Designing a nanobody against DNA polymerase III subunits gamma and tau

The target, from Roseivivax marinus DNA polymerase III subunits gamma and tau, is: MEFSVKEDVEGTQNEVFDALGDLEAIERAAMRRGVEISRTDPPGGPGEGSTWAVRFRYRGRMRDAEITLTEYAPPQRMACLAHSGGLDVRTVLDVVALSRTRTRIAADTVLMPRTLSARLLVQSLKLARSSITKRMKARSTEFARDLETRIRRAG

The starting nanobody, numbered sequentially along its chain, is: QVQLQESGGGLVQAGDSLRLSCAASGRTFNITTMGWFRQAPGKEREFVAASAYELMYADSVKGRFTISRNNAKNTVYLQMNSLKPEDTAVYYCVAIALYIDDPGLLPDLEWYWGQGTQVTVSS

All structures and outcomes here are model predictions, and none comes from an experiment.

The first step changes Phe29 to Glu in the nanobody's CDR1, where the phenylalanine has no lasting contact with the target. The design is predicted to bind better and becomes the current lead. Glu29 makes no lasting contact either, but in CDR3 the backbone hydrogen bond to the target's Tyr58 passes from Pro107 to Leu106. Any benefit seems indirect, and the contacts do not explain it.

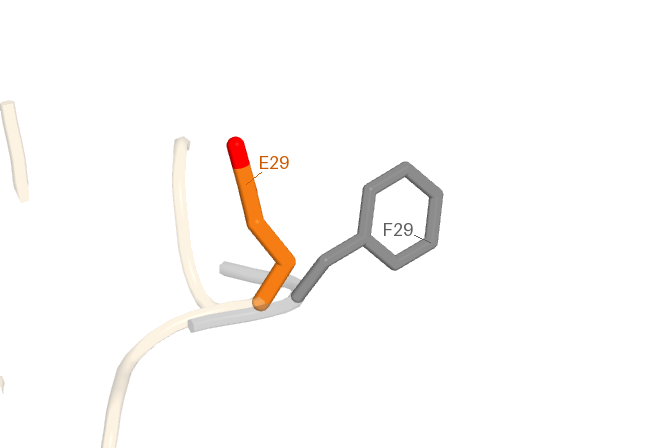
Phe29 to Glu, with the old side chain gray and the new one orange; target residues, blue in these close-ups, are too distant to be drawn here. Throughout, dashed lines are the polar contacts of just the one model drawn; the description keeps to bonds found in a majority of the models.

Next comes Tyr53 to Lys in CDR2. The tyrosine lies against Gln123, Lys126 and Leu127 on a target helix, and its backbone hydrogen-bonds to Gln123. Predicted binding is much weaker. Lys53 still reaches Lys126 and Leu127 but loses Gln123, and neighboring Glu54 also gives up a hydrogen bond to that glutamine. A flexible, positive chain beside the target's own lysine is probably a poor substitute for a flat ring.

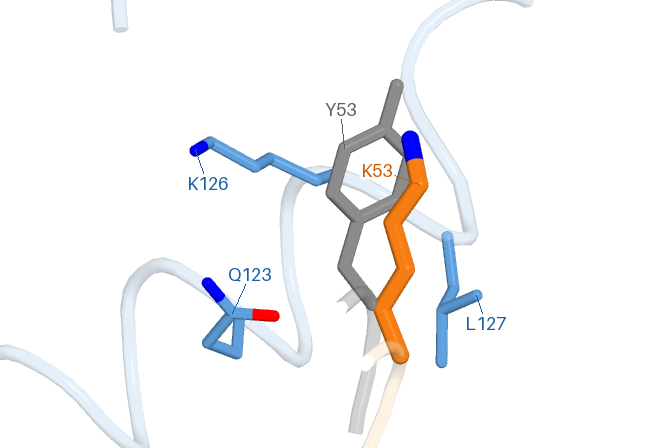
Tyr53 to Lys, with the target's Gln123, Lys126 and Leu127.

In CDR3, Ile100 to Pro replaces a side chain resting on the target's helical Ile132 and Arg135. Predicted affinity falls. The proline has a backbone hydrogen bond to Arg135 but neither packing contact, and Leu106 loses its bond to the target's Tyr58. Proline likely offers too little hydrophobic reach and may reshape the loop.

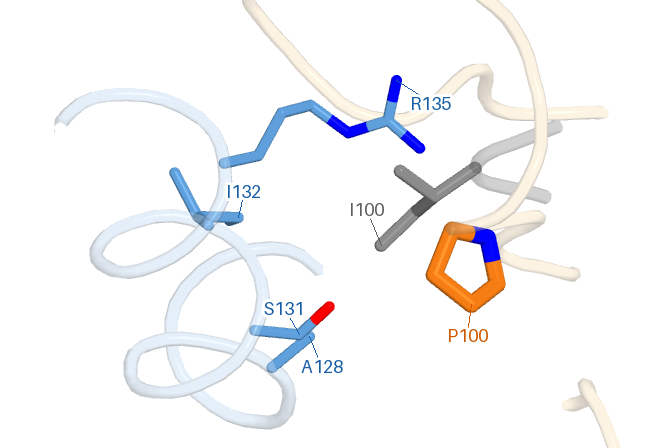
Ile100 to Pro, with the target's Ala128, Ser131, Ile132 and Arg135.

The following step combines Ala52 to Leu, Leu98 to Met and Leu105 to Gln. On the target, Ala52 touches Gln123, Leu98 sits against Ser124 and Leu125, and Leu105 grazes Arg139. This design is predicted to bind far worse. The model cannot place the nanobody reliably, so there are no new contacts to interpret and no way to single out a replacement.

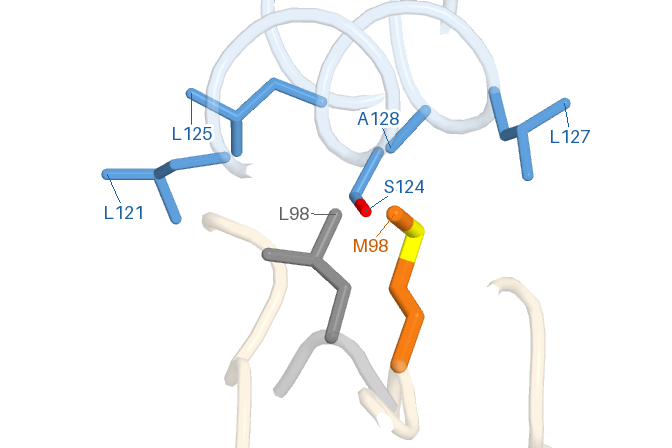
Leu98 to Met, with the target's Leu121, Ser124, Leu125, Leu127 and Ala128.

Leu98 to Phe then alters that CDR3 contact with the target's Ser124 and Leu125 on its own. The replacement is predicted to diminish binding. The ring keeps Leu125 and reaches Ala128 and Ile132, but leaves Ser124, while the nanobody's Leu106 and Asp108 lose contacts with the target's Tyr58. The larger side chain may gain its new surface by displacing the rest of the loop.

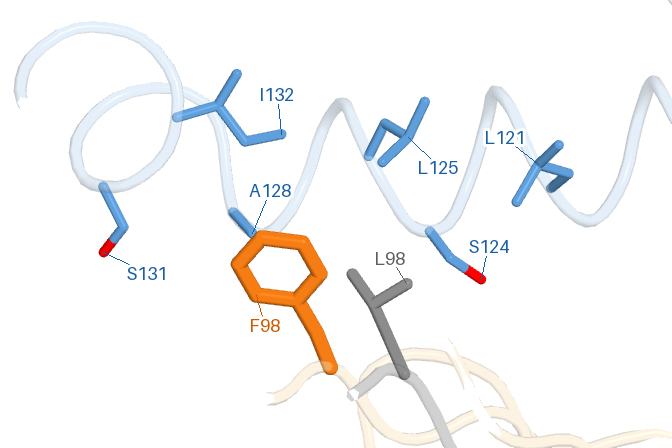
Leu98 to Phe, with the target's Leu121, Ser124, Leu125, Ala128, Ser131 and Ile132.

Tyr53 to Phe removes the hydroxyl from the CDR2 ring that covers the target's Gln123, Lys126 and Leu127. Predicted binding is essentially unchanged, and the current lead keeps its tyrosine. Phe53 preserves all those contacts, including the backbone hydrogen bond. Taken with the lysine result, this suggests that the ring matters and the hydroxyl is dispensable.

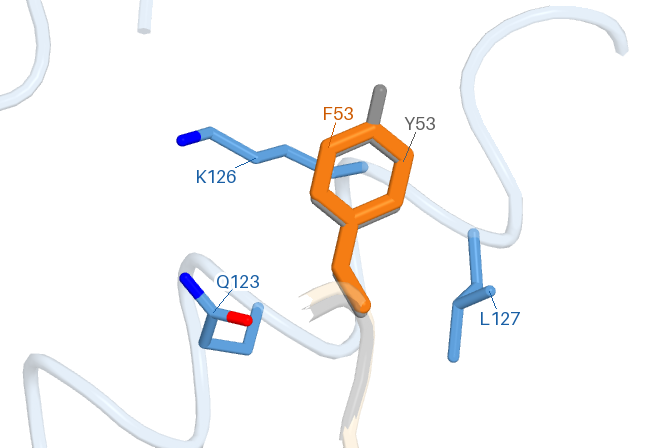
Tyr53 to Phe, with the target's Gln123, Lys126 and Leu127.

Back in CDR1, Thr33 to Ile changes a residue that only brushes the target's Leu120 and Ser124. Predicted affinity rises sharply, making this the current lead. Ile33 presses against both residues. Isoleucine keeps threonine's branched shape while trading the hydroxyl for more hydrocarbon, which plausibly fills a gap beside Leu120. CDR3 also adjusts, with Asp102 exchanging a backbone hydrogen bond for a salt bridge to the target's Arg135.

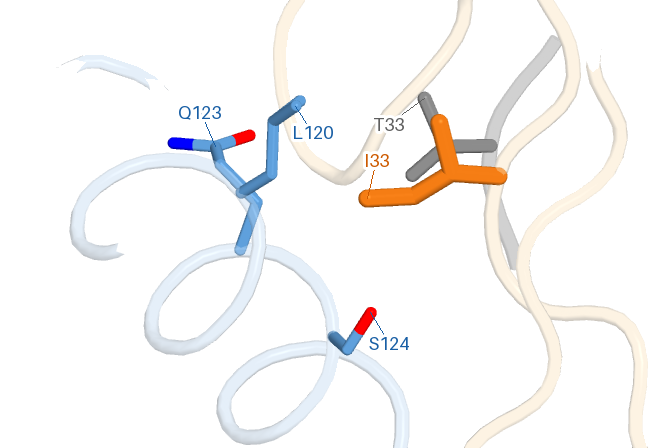
Thr33 to Ile, with the target's Leu120, Gln123 and Ser124.

Leu98 to Ile, Leu106 to Ile and Pro107 to Glu come together in CDR3. Leu98 contacts the target's Ser124 and Leu125, and Pro107 its Leu121 and Leu125. Leu106 lies on Phe56 and Tyr58 of a target strand, with a backbone hydrogen bond to Tyr58. The combination is predicted to bind much worse. Ile98 shifts from Leu125 to Ala128, Ile106 scarcely reaches Tyr58, and Glu107 retains only Leu125. Lost hydrophobic fit and a charge beside leucine could both contribute.

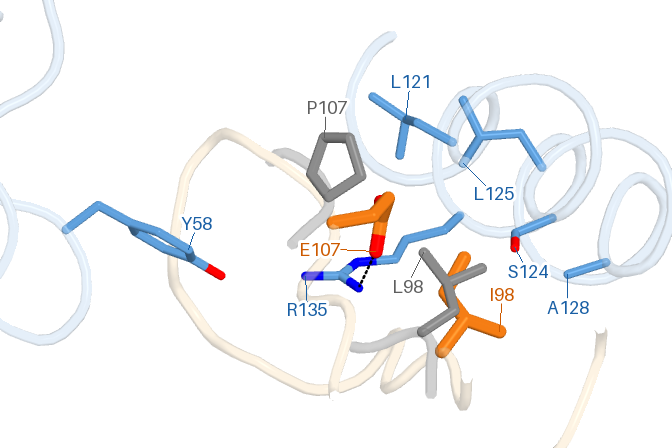
Leu98 to Ile and Pro107 to Glu, with the target's Tyr58, Leu121, Ser124, Leu125, Ala128 and Arg135.

Another CDR3 step makes Leu98 to Pro, Ile100 to Phe and Asp102 to Asn. The old residues touch the target at Ser124 and Leu125, at Ile132 and Arg135, and through a salt bridge to Arg135, respectively. Predicted binding is weaker. Pro98 makes only glancing contact, Phe100 adds Ser131, and Asn102 trades the salt bridge for hydrogen bonds and contact with Tyr58. The additions apparently fail to offset the losses, though the individual effects cannot be separated.

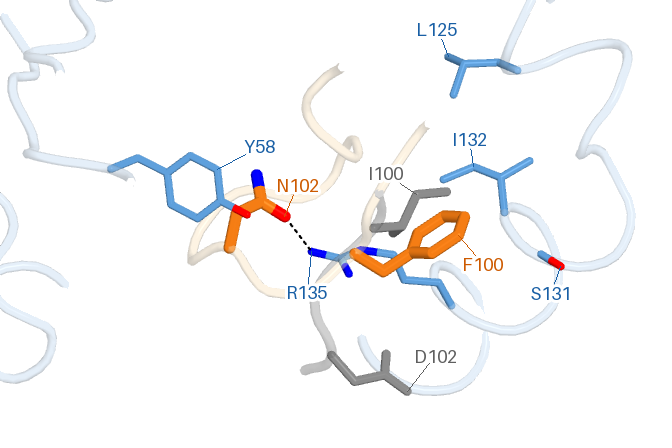
Ile100 to Phe and Asp102 to Asn, with the target's Tyr58, Leu125, Ser131, Ile132 and Arg135.

Leu105 to Pro replaces a CDR3 residue that now nestles against Arg135, Met136 and Arg139 on a target helix. The design is predicted to bind worse. Pro105 leaves that patch for Tyr58, and the nanobody's Asp102 moves its salt bridge from Arg135 to Arg59. Leucine probably suits the methionine and the hydrocarbon stems of the arginines, which a compact proline covers poorly.

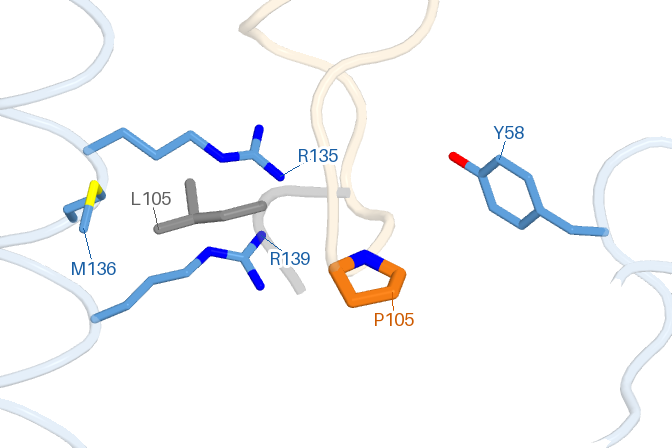
Leu105 to Pro, with the target's Tyr58, Arg135, Met136 and Arg139.

Nearby, Pro103 to Glu changes a residue whose contact is a backbone hydrogen bond to the target's Arg139. Predicted affinity holds about level, so the replacement is not kept. Glu103 makes the same bond and nothing more, as might be expected where the main chain does the work.

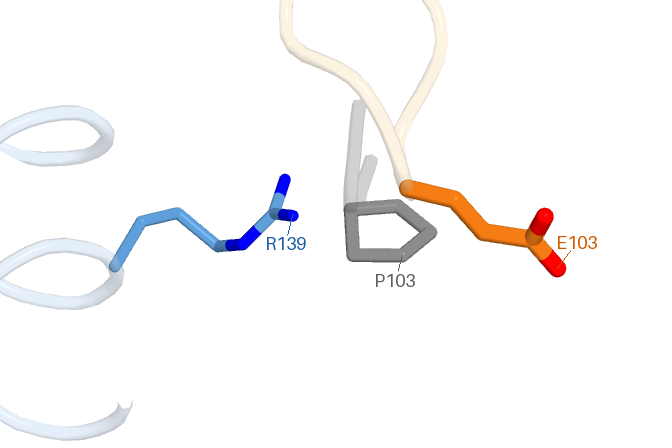
Pro103 to Glu, with the target's Arg139.

Glu54 to Asn removes a CDR2 charge that pairs with the target's Lys126, at a position whose backbone bonds to Gln123. There is little change in predicted binding, and the current lead stands. Asn54 keeps the backbone bond and swaps the salt bridge for another hydrogen bond to Gln123. Either polar arrangement seems adequate.

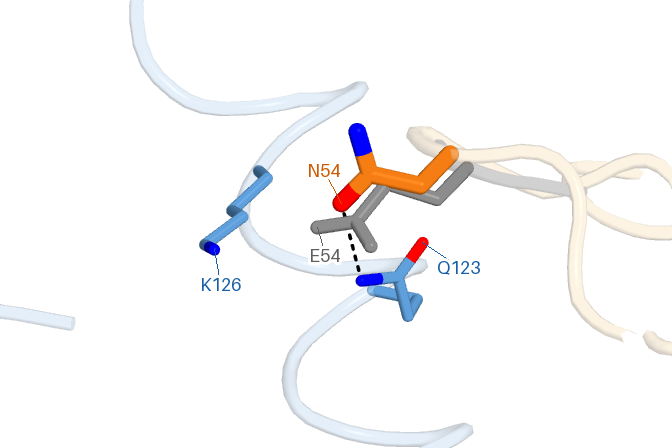
Glu54 to Asn, with the target's Gln123 and Lys126.

The next step joins Leu98 to Val, Pro103 to Thr and Asp108 to Val. Leu98 meets the target's Ser124 and Leu125, and Pro103 bonds to Arg139. Asp108 rests on Tyr58 and forms salt bridges with Arg59 in a target loop and Arg61 and Arg63 on the adjoining strand. Predicted affinity falls steeply. Val98 loses Leu125, Thr103 keeps its backbone bond, and Val108 touches only Tyr58. Removing the charge from that arginine cluster is a likely cost, although it is not tested alone.

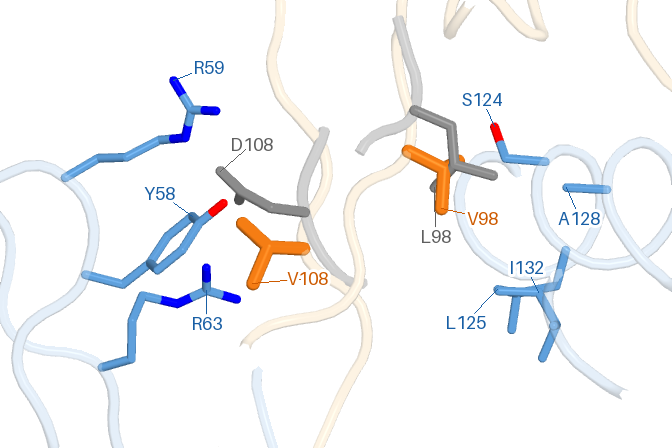
Asp108 to Val and Leu98 to Val, with the target's Tyr58, Arg59, Arg63, Ser124, Leu125, Ala128 and Ile132.

Ile33 to Trp, Ala50 to Val and Asp102 to Trp enlarge a residue in each CDR. Ile33 sits on the target's Leu120 and Ser124, Ala50 skims Leu120, and Asp102 pairs with Arg135. Together they are predicted to diminish binding greatly. Trp33 moves off Leu120 to lie along Gln123, Ser124 and Leu127, Val50 meets Leu120, and Trp102 gains packing but forfeits the salt bridge. The nanobody's Ala52 and Met56 lose Gln123, hinting that the added bulk pushes CDR2 away.

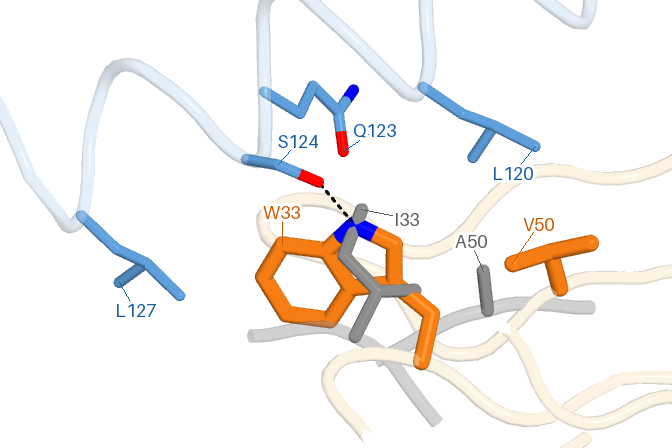
Ile33 to Trp and Ala50 to Val, with the target's Leu120, Gln123, Ser124 and Leu127.

Thr32 to Arg in CDR1 is then combined with Pro103 to Glu and Gly104 to Ile. Thr32 touches and hydrogen-bonds to the target's Ser124, Pro103 has its backbone bond to Arg139, and Gly104 has no persistent partner. The set is predicted to boost binding and becomes the current lead. Arg32 drops the hydrogen bond but extends over Ser124 and Leu127. Glu103 adds a salt bridge to the target's Arg33, and Ile104 lightly touches that arginine and Tyr58. Since Glu103 alone made no difference, the gain presumably needs at least one of the other replacements.

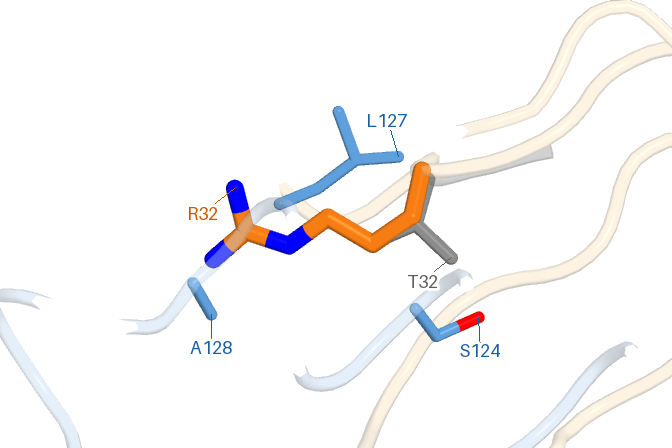
Thr32 to Arg, with the target's Ser124, Leu127 and Ala128.

Leu106 to His changes the CDR3 residue lying on the target's Phe56 and Tyr58, with its backbone bonded to Tyr58. Predicted affinity falls. His106 still contacts both rings, but the backbone bond disappears, as does the salt bridge from Asp108 to the target's Arg61. Leucine's shape and nonpolar surface may seat the loop better on this strand.

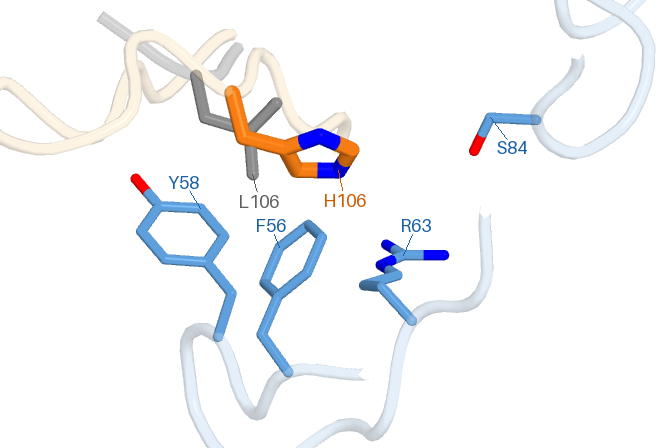
Leu106 to His, with the target's Phe56, Tyr58, Arg63 and Ser84.

Arg32 to Phe, Tyr53 to Leu and Leu105 to Trp follow as one step. On the target, Arg32 covers Ser124 and Leu127, Tyr53 spans Gln123, Lys126 and Leu127, and Leu105 meets Arg135, Met136 and Arg139. The design is predicted to bind worse. Phe32 adds Ala128 and Trp105 adds Ile132, while Leu53 keeps its backbone bond to Gln123 but no longer packs against it. That loss echoes Lys53 and fits a preference for a ring, though the other replacements may share responsibility.

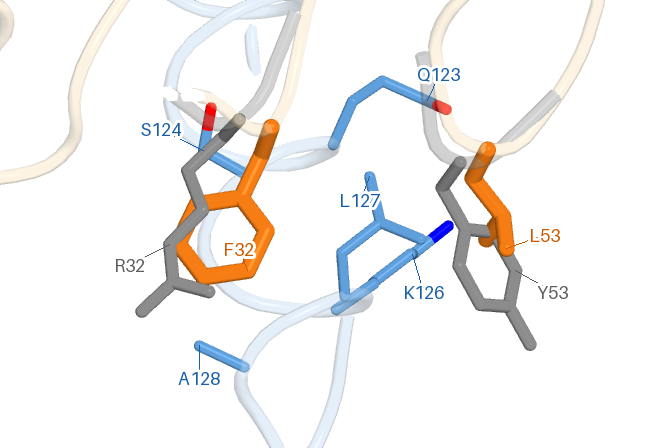
Tyr53 to Leu and Arg32 to Phe, with the target's Gln123, Ser124, Lys126, Leu127 and Ala128.

Tyr99 to Thr, Ile100 to Asp and Glu103 to Asp again alter CDR3. Tyr99 leans on the target's Arg59, Ile100 on Ile132 and Arg135, and Glu103 bonds to Arg33 and Arg139. Predicted binding is far weaker. Thr99 keeps Arg59, Asp100 gives up its packing for a salt bridge to Arg135, and the shorter Asp103 loses both bonds. Charge at position 100 may be a poor exchange for hydrophobic contact, consistent with the proline result, but its share is uncertain.

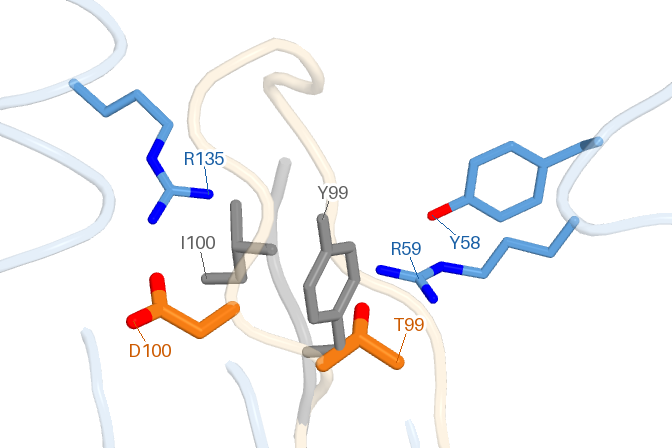
Ile100 to Asp and Tyr99 to Thr, with the old binder laid onto the new pose and the target's Tyr58, Arg59 and Arg135 drawn.

The best design overall carries Phe29 to Glu, Thr32 to Arg, Thr33 to Ile, Pro103 to Glu and Gly104 to Ile. It is predicted to bind far better than the starting nanobody, with a confidently modelled interface.

Its sequence is: QVQLQESGGGLVQAGDSLRLSCAASGRTENIRIMGWFRQAPGKEREFVAASAYELMYADSVKGRFTISRNNAKNTVYLQMNSLKPEDTAVYYCVAIALYIDDEILLPDLEWYWGQGTQVTVSS

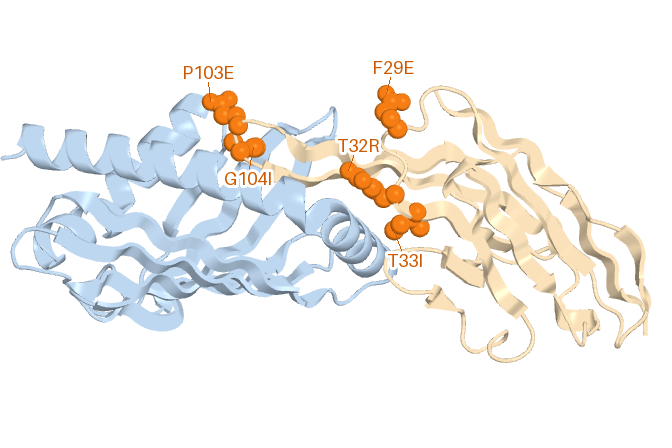
The whole final complex, with the target pale blue, the binder pale orange and side chains that differ from the start as orange spheres.

Against this target, the predictions favor close hydrophobic cover of the helical surface from Leu116 to Leu127. The clearest gain is the nanobody's Ile33 beside the target's Leu120, a leucine also contacted by the binder's Met56, Leu109 and Trp111. Binder position 53 appears to need an aromatic ring, either Tyr or Phe, and no design that replaces Leu98 matches its parent. In CDR3, the predictions favor keeping Ile100 and Leu105 against the target's Ile132 to Arg139 stretch, and Leu106 against its Phe56 and Tyr58.

Acidic side chains appear to suit the target's arginines, with the binder's Asp108 facing Arg59, Arg61 and Arg63, Asp102 facing Arg135 and Glu103 facing Arg33, although the evidence for these comes from combined replacements. Binder positions 54 and 103 tolerate some change. The predictions argue against lysine at 53, proline at 100 or 105, phenylalanine at 98 and histidine at 106, and more generally against extra bulk that gains local contacts while unsettling the neighboring ones.